The target is the twitching motility protein PilT from the PVC group, possibly a single domain of it.

Target sequence: MTAKRFFDTNVVIYAYDDSEPTKQAVARSLLLNAAATATGVISTQVLGEFFHATVVRRSLLTVANARTALRALSRLHVATIPPSLVERAVDLHERFQLRYWDALIIATAKHEGCDEVLSEDLNHGQNYDGVRVTNPFVIVSDASHTP

Starting nanobody, numbered sequentially: QVQLQESGGGLVQAGGSLRLSCAASGGTFSFYSMAWFRQAPGKAREFAAGITDDGDGTDYEDSVKGRFTISRDNAKNTMYLQMNSLKPEDTAVYYCAADLFAVLGSFQKPSLWAYWGKGTQVTVSS

A model of the two together, with the target as the first chain:
């Protein structure tokens, strides 16, 4: 069985960020593998944050290109967020001193049976209630020295 | 996952036309943006044309704009490149490519395309 991996918003944004070509290539490769093996998970939180970050805040994408990207990302497994996940996020916020929106990422990943959250912003190597955080861009830097 | 097979290449005189086809299997074709790249002998693989998953967006390299038309038929799992007014400098191996995450603004980067066909030779004689 192939373990499921949750993609935090910042990793998904890199897949569309031409100003960061190395991180872009890593993010694209991870998304490709996740789609090909049916192991990639995101949520409606990730989709909304992606649109806001790429179109509203950073102007990386036009609205038309963002719609194409959202359509593509929506072909991954997309979790919706019911009130019970909000309650779990509040619990994680209190127990682990996570910011609420980060706690919601972790709660959603756990709910969907993900072993791992891929994120640049959360602490690499941390474990939150059985969900491991991995910064995939640290691993790429190390791989350039260990071929 | 997705397998791509080009066809329709051949020898043609300058000013002539060819139509390339790219047949896809092993995935849901309508999910993929598609592109044609070409590689002349001794040169890097270069973008020629691209089309979004729904067919609503297209992009072309400047030297082919107006002469080449990309299209797709999602019911037949096939992408096409109509090449008119061919020139000797269009001589190349033509590759089809597919990717789930490609958007119009980044079609030109070969490194961002996940799946590739094996190519079909187009030779334009003067």
């Amino acid at each position: 069985m192939t373990a499921k991996r949750f993609f935090d918003t910042n990793v998904v944004i890199y897949a569309y960020d031409d100003s960061e070509p190395t991180k872009q290539a890593v993010a694209r490769s991870l998304l490709l593998n996740a789609a090909a093996t049916a192991t990639g998970v995101i949520s409606t939180q990730v989709l909304g944050e992606f649109f806001h970050a790429t179109v509203v805040r950073r102007s990386l994408l036009t609205v038309a290109n963002a719609r194409t990207a959202l359509r593509a990302l929506s072909r991954l497994h997309v979790a919706t967020i019911p009130p019970s996940l909000v309650e779990r996020a509040v619990d994680l916020h209190e127990r682990f001193q996570l910011r609420y929106w980060d706690a919601l990422i972790i709660a959603t990943a756990k709910h969907e049976g993900c072993d791992e959250v891929l994120s640049e912003d959360l602490n690499h190597g941390q474990n939150y209630d059985g969900v491991r955080v991995t910064n995939p861009f640290v691993i790429v830097s190390d791989a350039s020295h260990t071929p | 996952q997705v397998q791509l097979q080009e066809s329709g290449g051949g020898l043609v005189q300058a000013g002539g036309s060819l139509r390339l086809s790219c047949a896809a299997s092993g995935g849901t074709f309508s999910f993929y943006s598609m592109a044609w790249f070409r590689q002349a002998p001794g040169k890097a693989r270069e973008f020629a044309a691209g089309i979004t998953d729904d067919g609503d967006g297209t992009d072309y390299e400047d030297s082919v704009k107006g002469r080449f038309t990309i299209s797709r038929d999602n019911a037949k799992n096939t992408m096409y490149l109509q090449m008119n007014s061919l020139k000797p400098e269009d001589t190349a191996v033509y590759y089809c490519a597919a990717d789930l995450f490609a958007v119009l603004g980044s079609f030109q980067k070969p490194s961002l395309w996940a799946y590739w066909g094996k190519g079909t030779q187009v030779t334009v004689s003067s």

All structures and changes in binding below come from prediction, not measurement.

## Variant 1

Q: Binder Phe31, in CDR1, rests against target Arg75 and hydrogen-bonds to it through its own backbone. What does p.Phe31Tyr do?

A: Predicted binding is unchanged, so the starting nanobody remains the working design. Tyrosine keeps both contacts, and its hydroxyl apparently adds little.

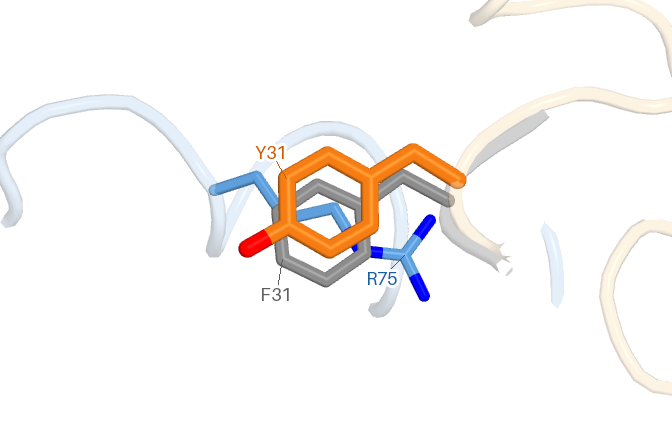
The p.Phe31Tyr edit beside target Arg75, with the old side chain gray, the new one orange and the target blue. Here and below, any dashes link polar atoms that lie close in one sampled model; some don't hold up in repeat predictions, and the text doesn't count them.

## Variant 2

Q: Binder Asp99, in CDR3, forms a salt bridge with target Arg28. How does p.Asp99Tyr fare?

A: It is predicted to be deleterious, and Asp99 stays. Tyrosine touches target Arg28 and Leu32 and hydrogen-bonds to Arg28's backbone. The salt bridge disappears, as does another between binder Lys109 and target Asp18. The added packing probably cannot replace charge pairing.

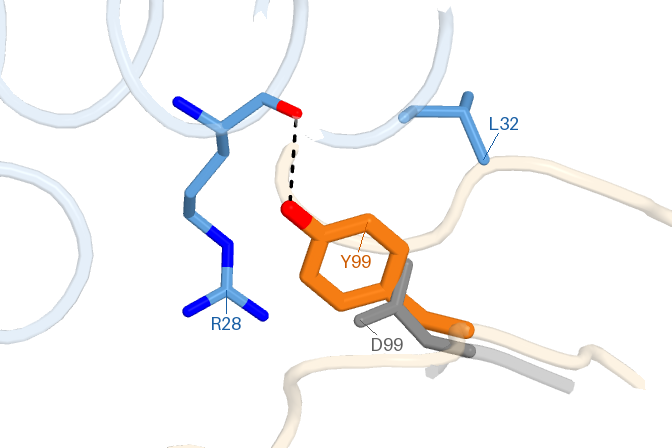
The p.Asp99Tyr edit with target Arg28 and Leu32.

## Variant 3

Q: In CDR3, binder Phe101 nestles among target Arg28, Leu31, Ala72 and Leu73, its backbone hydrogen-bonding to Tyr16 and Arg28. What follows from p.Phe101Lys?

A: Predicted binding is greatly reduced, and Phe101 is kept. No reliable pose emerges; a charged side chain presumably suits this largely hydrophobic site poorly.

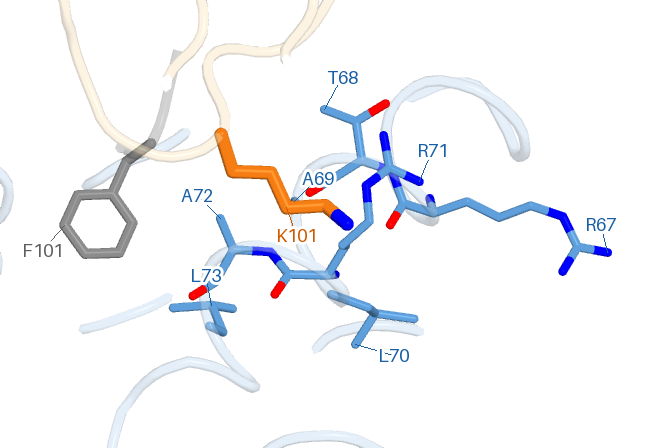
The p.Phe101Lys variant overlaid on the working design's pose, with target Arg67 through Leu73.

## Variant 4

Q: Binder Asp53, in CDR2, makes salt bridges with target Arg71 and Arg75. What is the effect of p.Asp53Glu?

A: The variant comes out behind in the prediction and is dropped. Glutamate pairs only with Arg71, and binder Phe31 loses its hydrogen bond to Arg75. The longer side chain likely places the same charge less well.

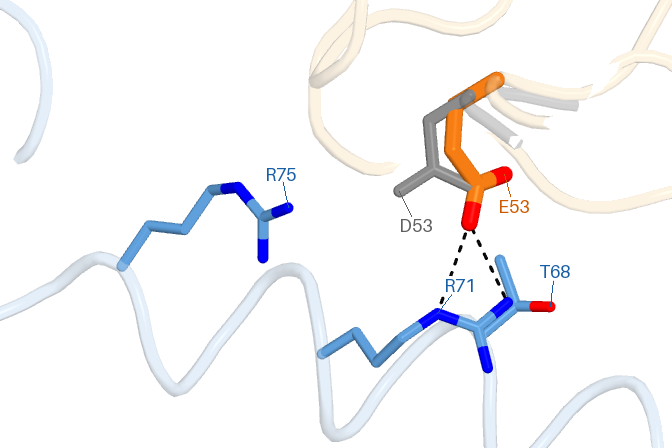
The p.Asp53Glu edit with target Thr68, Arg71 and Arg75.

## Variant 5

Q: Returning to binder Phe101, whose ring lies against target Leu31, Ala72, Leu73 and Arg28, what does p.Phe101Asp do?

A: It is predicted to destabilize the complex severely and is discarded. The binder cannot be placed with confidence. With both charges faring badly, the site appears to need nonpolar bulk.

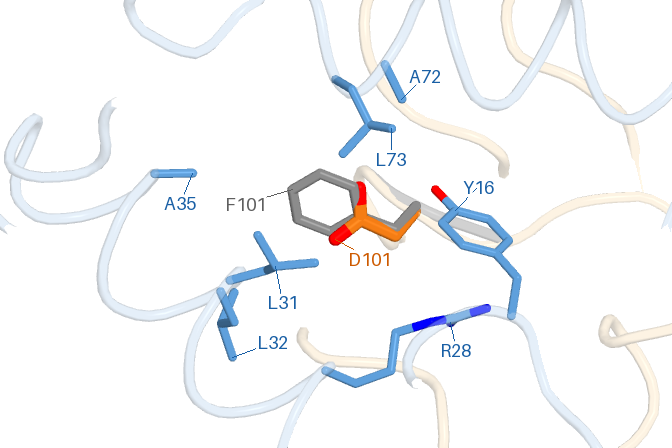
The p.Phe101Asp variant overlaid on the working design's pose, with target residues including Arg28, Leu31 and Leu73.

## Variant 6

Q: Binder Ser30, in CDR1, only grazes target Arg75. How does p.Ser30Ile compare?

A: It is predicted to be neutral, so Ser30 remains. Isoleucine finds no lasting contact. Packing gained elsewhere, including binder Leu100 against target Ala72, may offset lost polar contacts such as the bridge from binder Asp53 to target Arg75.

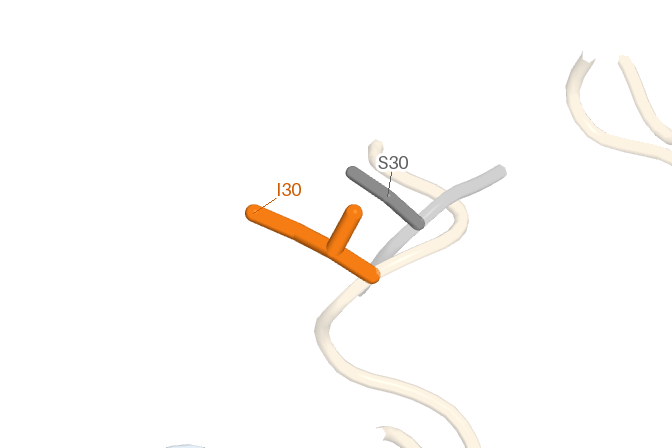
The p.Ser30Ile edit, with no target residue near enough to draw.

## Variant 7

Q: Binder Gly105, in CDR3, makes only faint contact with target Asp18 and Asn65. What happens with p.Gly105Arg?

A: Predicted binding is improved, and Arg105 enters the working design. It forms a salt bridge with target Asp18, hydrogen-bonds to Leu60's backbone and lies against Leu61 and Asn65. The backbones of binder Leu104 and Arg105 also bond to Asn65. The gain plausibly comes from reaching a charge and a surface that glycine leaves unused.

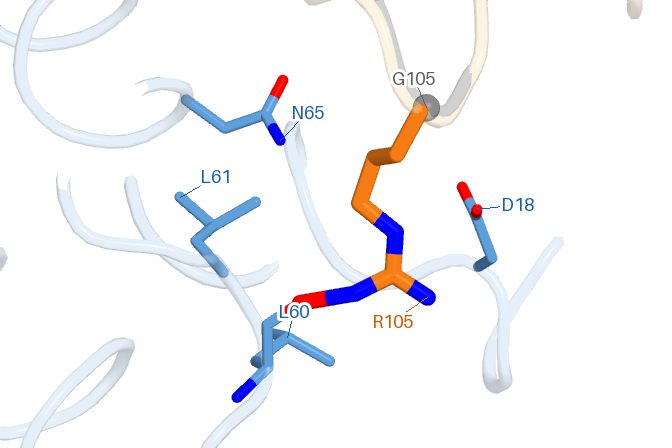
The p.Gly105Arg edit with target Asp18, Leu60, Leu61 and Asn65.

## Variant 8

Q: Binder Asp53 now leans on target Arg71 while still pairing with both Arg71 and Arg75. What does p.Asp53Tyr bring?

A: It is computed to be strongly unfavorable, and Asp53 stays. There is no trustworthy pose to inspect, but together with the glutamate result this suggests that both negative charge and short reach matter.

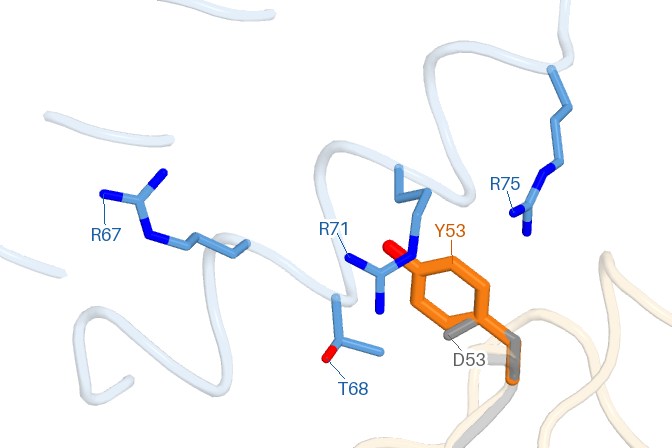
The p.Asp53Tyr variant overlaid on the working design's pose, with target Arg67, Thr68, Arg71 and Arg75.

## Variant 9

Q: Binder Lys109, in CDR3, sits against target Asp18. How does p.Lys109Arg turn out?

A: It comes out about level in the prediction, leaving Lys109 in place. Arginine gains a salt bridge to target Asp18 and a hydrogen bond to Gln24. Asp18 already pairs with binder Arg105, so a second partner may add little.

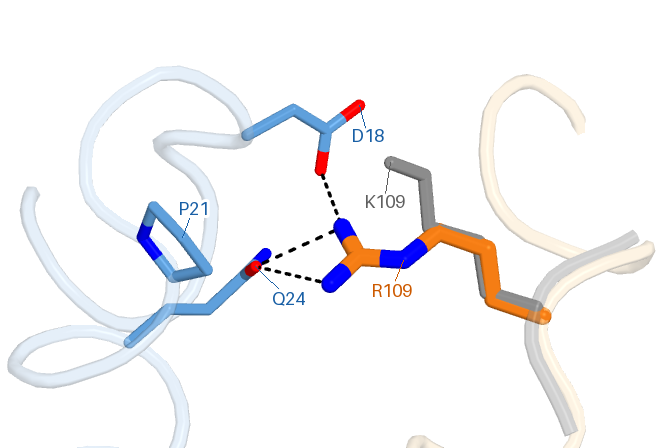
The p.Lys109Arg edit with target Asp18, Pro21 and Gln24.

## Variant 10

Q: Binder Ala114, in CDR3, touches target Leu32. What results from p.Ala114Ile?

A: Predicted binding is reduced, and alanine is retained. Isoleucine still meets only Leu32, while binder Phe101 loses its contacts with target Arg28. The branched side chain may be too bulky for a spot that a methyl group already serves.

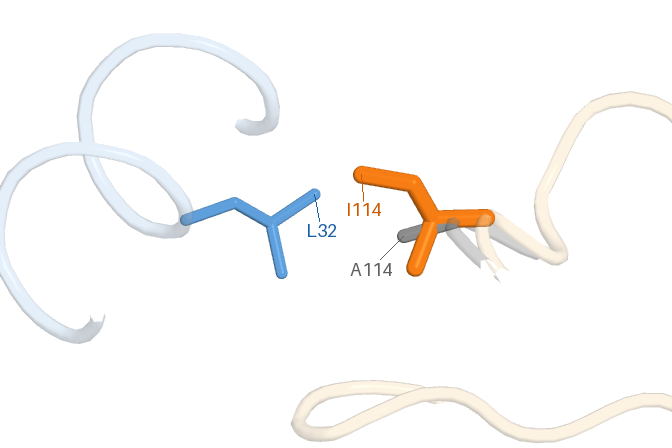
The p.Ala114Ile edit with target Leu32.

## Variant 11

Q: Binder Leu100, in CDR3, brushes target Leu32, Ala35 and Ala72. What does p.Leu100Tyr do?

A: It is computed to be unfavorable and is set aside. Tyrosine presses against target Ala35 and Arg75, while binder Phe101 trades its hydrogen bond to target Tyr16 for packing. The larger ring may be nudging this sensitive neighbor.

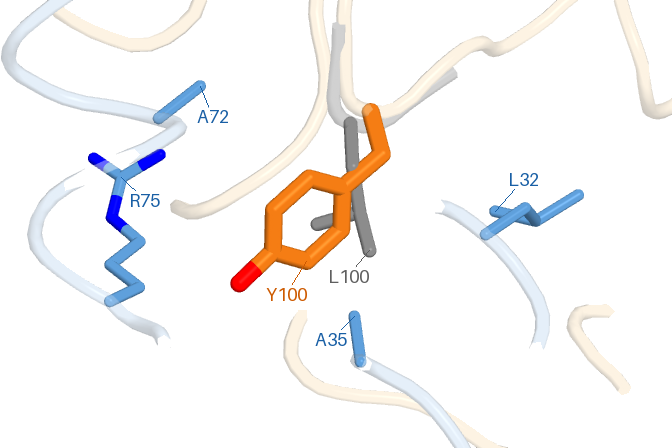
The p.Leu100Tyr edit with target Leu32, Ala35, Ala72 and Arg75.

## Variant 12

Q: Binder Phe31 still holds target Arg75 through packing and a backbone hydrogen bond. With binder Arg105 present, how does p.Phe31Tyr behave?

A: It is again predicted to be neutral and is not adopted. Both contacts persist, suggesting that either aromatic ring serves.

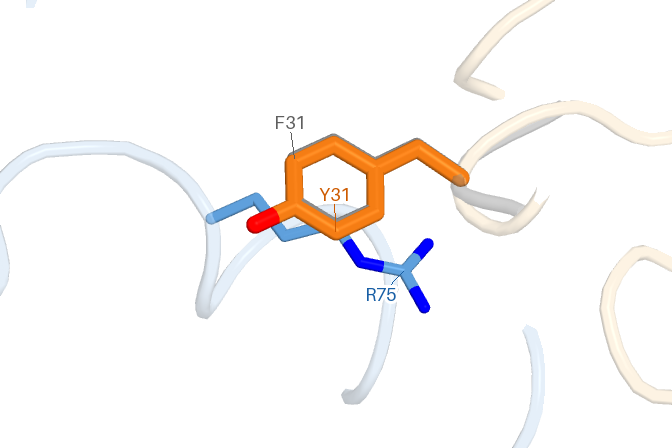
The p.Phe31Tyr edit with target Arg75.

## Variant 13

Q: What if p.Phe31Leu replaces that same binder ring against target Arg75?

A: The variant falls far behind in the prediction, so Phe31 stays. Leucine still touches Arg75, but the backbone hydrogen bond goes, along with binder Asp53's bridge to that arginine and binder Arg105's bond to target Asn65. A flat ring probably positions Arg75 for its polar partners better than a branched chain does.

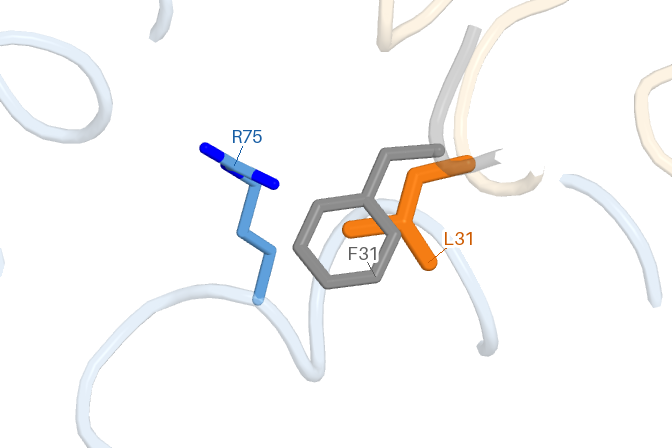
The p.Phe31Leu edit with target Arg75.

## Variant 14

Q: Binder Ala102, in CDR3, lightly contacts target Arg28 and Thr68. What is the effect of p.Ala102Val?

A: It is predicted to be beneficial, and Val102 joins Arg105 in the working design. Valine's contacts are just as faint, and binder Phe101 loses its hold on target Arg28, so the contacts do not explain the gain. The same loss accompanies p.Ala114Ile, and so is unlikely to explain that setback alone.

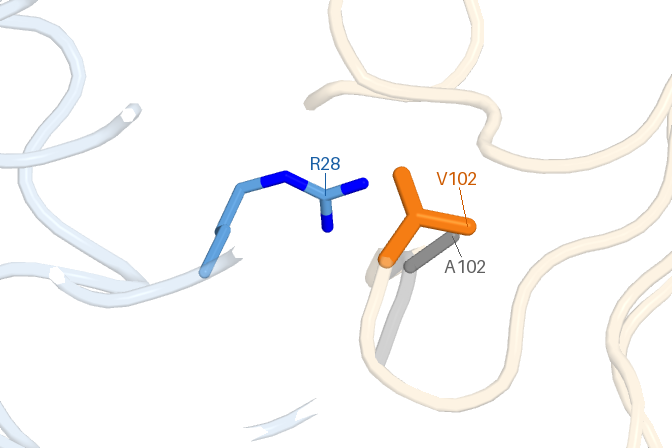
The p.Ala102Val edit with target Arg28.

## Variant 15

Q: Binder Ser33, in CDR1, has no consistent contact with the target. How does p.Ser33Gln fare?

A: It is predicted to stabilize the complex, and Gln33 is carried forward. The longer side chain just reaches target Thr68, too marginal a contact to explain the result.

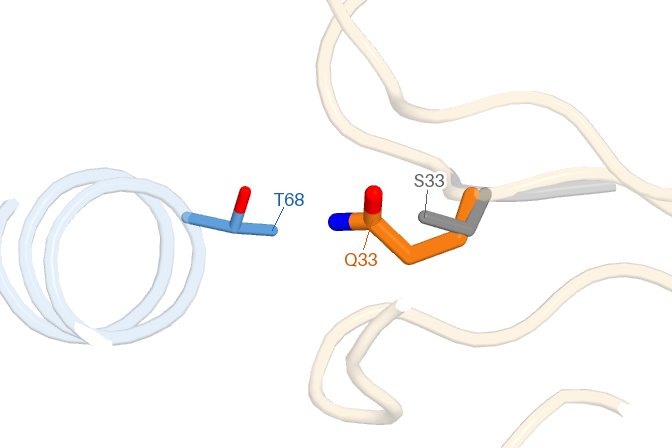
The p.Ser33Gln edit with target Thr68.

## Variant 16

Q: Binder Phe101 now sits among target Tyr16, Leu31, Leu32, Ala72 and Leu73, its backbone bonded to Tyr16. What does p.Phe101Tyr do?

A: It is predicted to be highly deleterious, and Phe101 remains. Tyrosine keeps those contacts and adds hydrogen bonds to target Arg28 and Leu31's backbone. Elsewhere, however, binder Phe31, Asp54 and Arg105 each lose an interaction. Accommodating a hydroxyl in this hydrophobic site may be costly and may shift the binder.

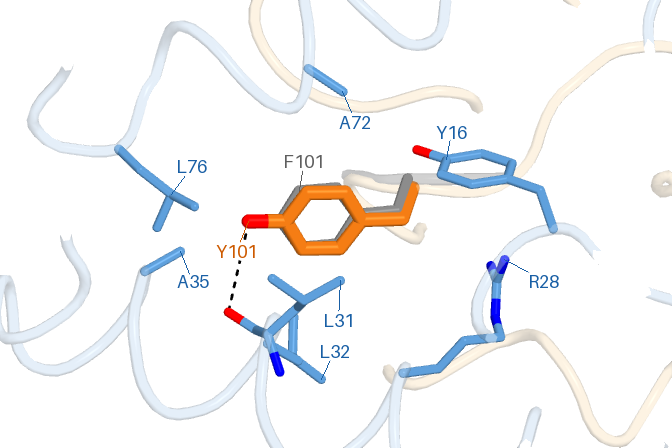
The p.Phe101Tyr edit with target residues including Tyr16, Arg28, Leu31, Leu32 and Ala72.

## The resulting design

The best design is p.Ser33Gln + p.Ala102Val + p.Gly105Arg. It comes out far ahead of the starting nanobody in the prediction, with a confidently modelled interface.

Final sequence: QVQLQESGGGLVQAGGSLRLSCAASGGTFSFYQMAWFRQAPGKAREFAAGITDDGDGTDYEDSVKGRFTISRDNAKNTMYLQMNSLKPEDTAVYYCAADLFVVLRSFQKPSLWAYWGKGTQVTVSS

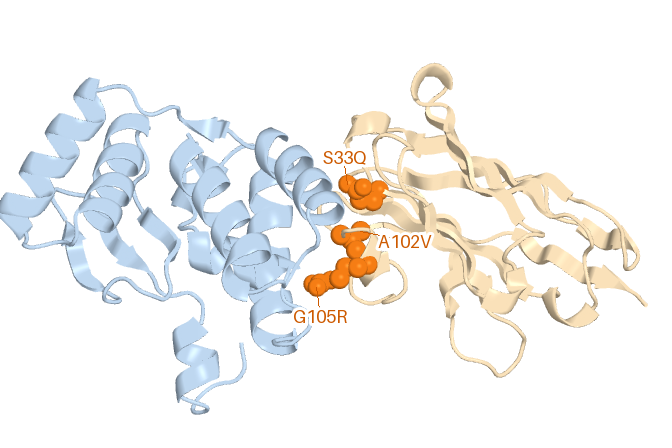
The whole final complex, with the target pale blue, the binder pale orange and the edited side chains as orange spheres.

The predictions favor a hydrophobic center flanked by matched charges. Binder Phe101 occupies the site formed by target Tyr16, Leu31, Leu32, Ala72 and Leu73, with further packing from binder Val103 and Leu112. The target's arginines call for acidic partners: binder Asp53 for Arg71 and Arg75, Asp54 for Arg71, and Asp99 for Arg28. An aromatic ring at binder position 31 suits target Arg75, and arginine at binder position 105 engages target Asp18. Binder Gln33 and Val102 are favored too, for unclear reasons.

In the binder, the predictions argue against a charge or hydroxyl at position 101, lengthening Asp53, swapping Asp53 or Asp99 for tyrosine, removing the ring at 31, and adding bulk at 100 or 114. New contacts alone do not ensure better predicted binding.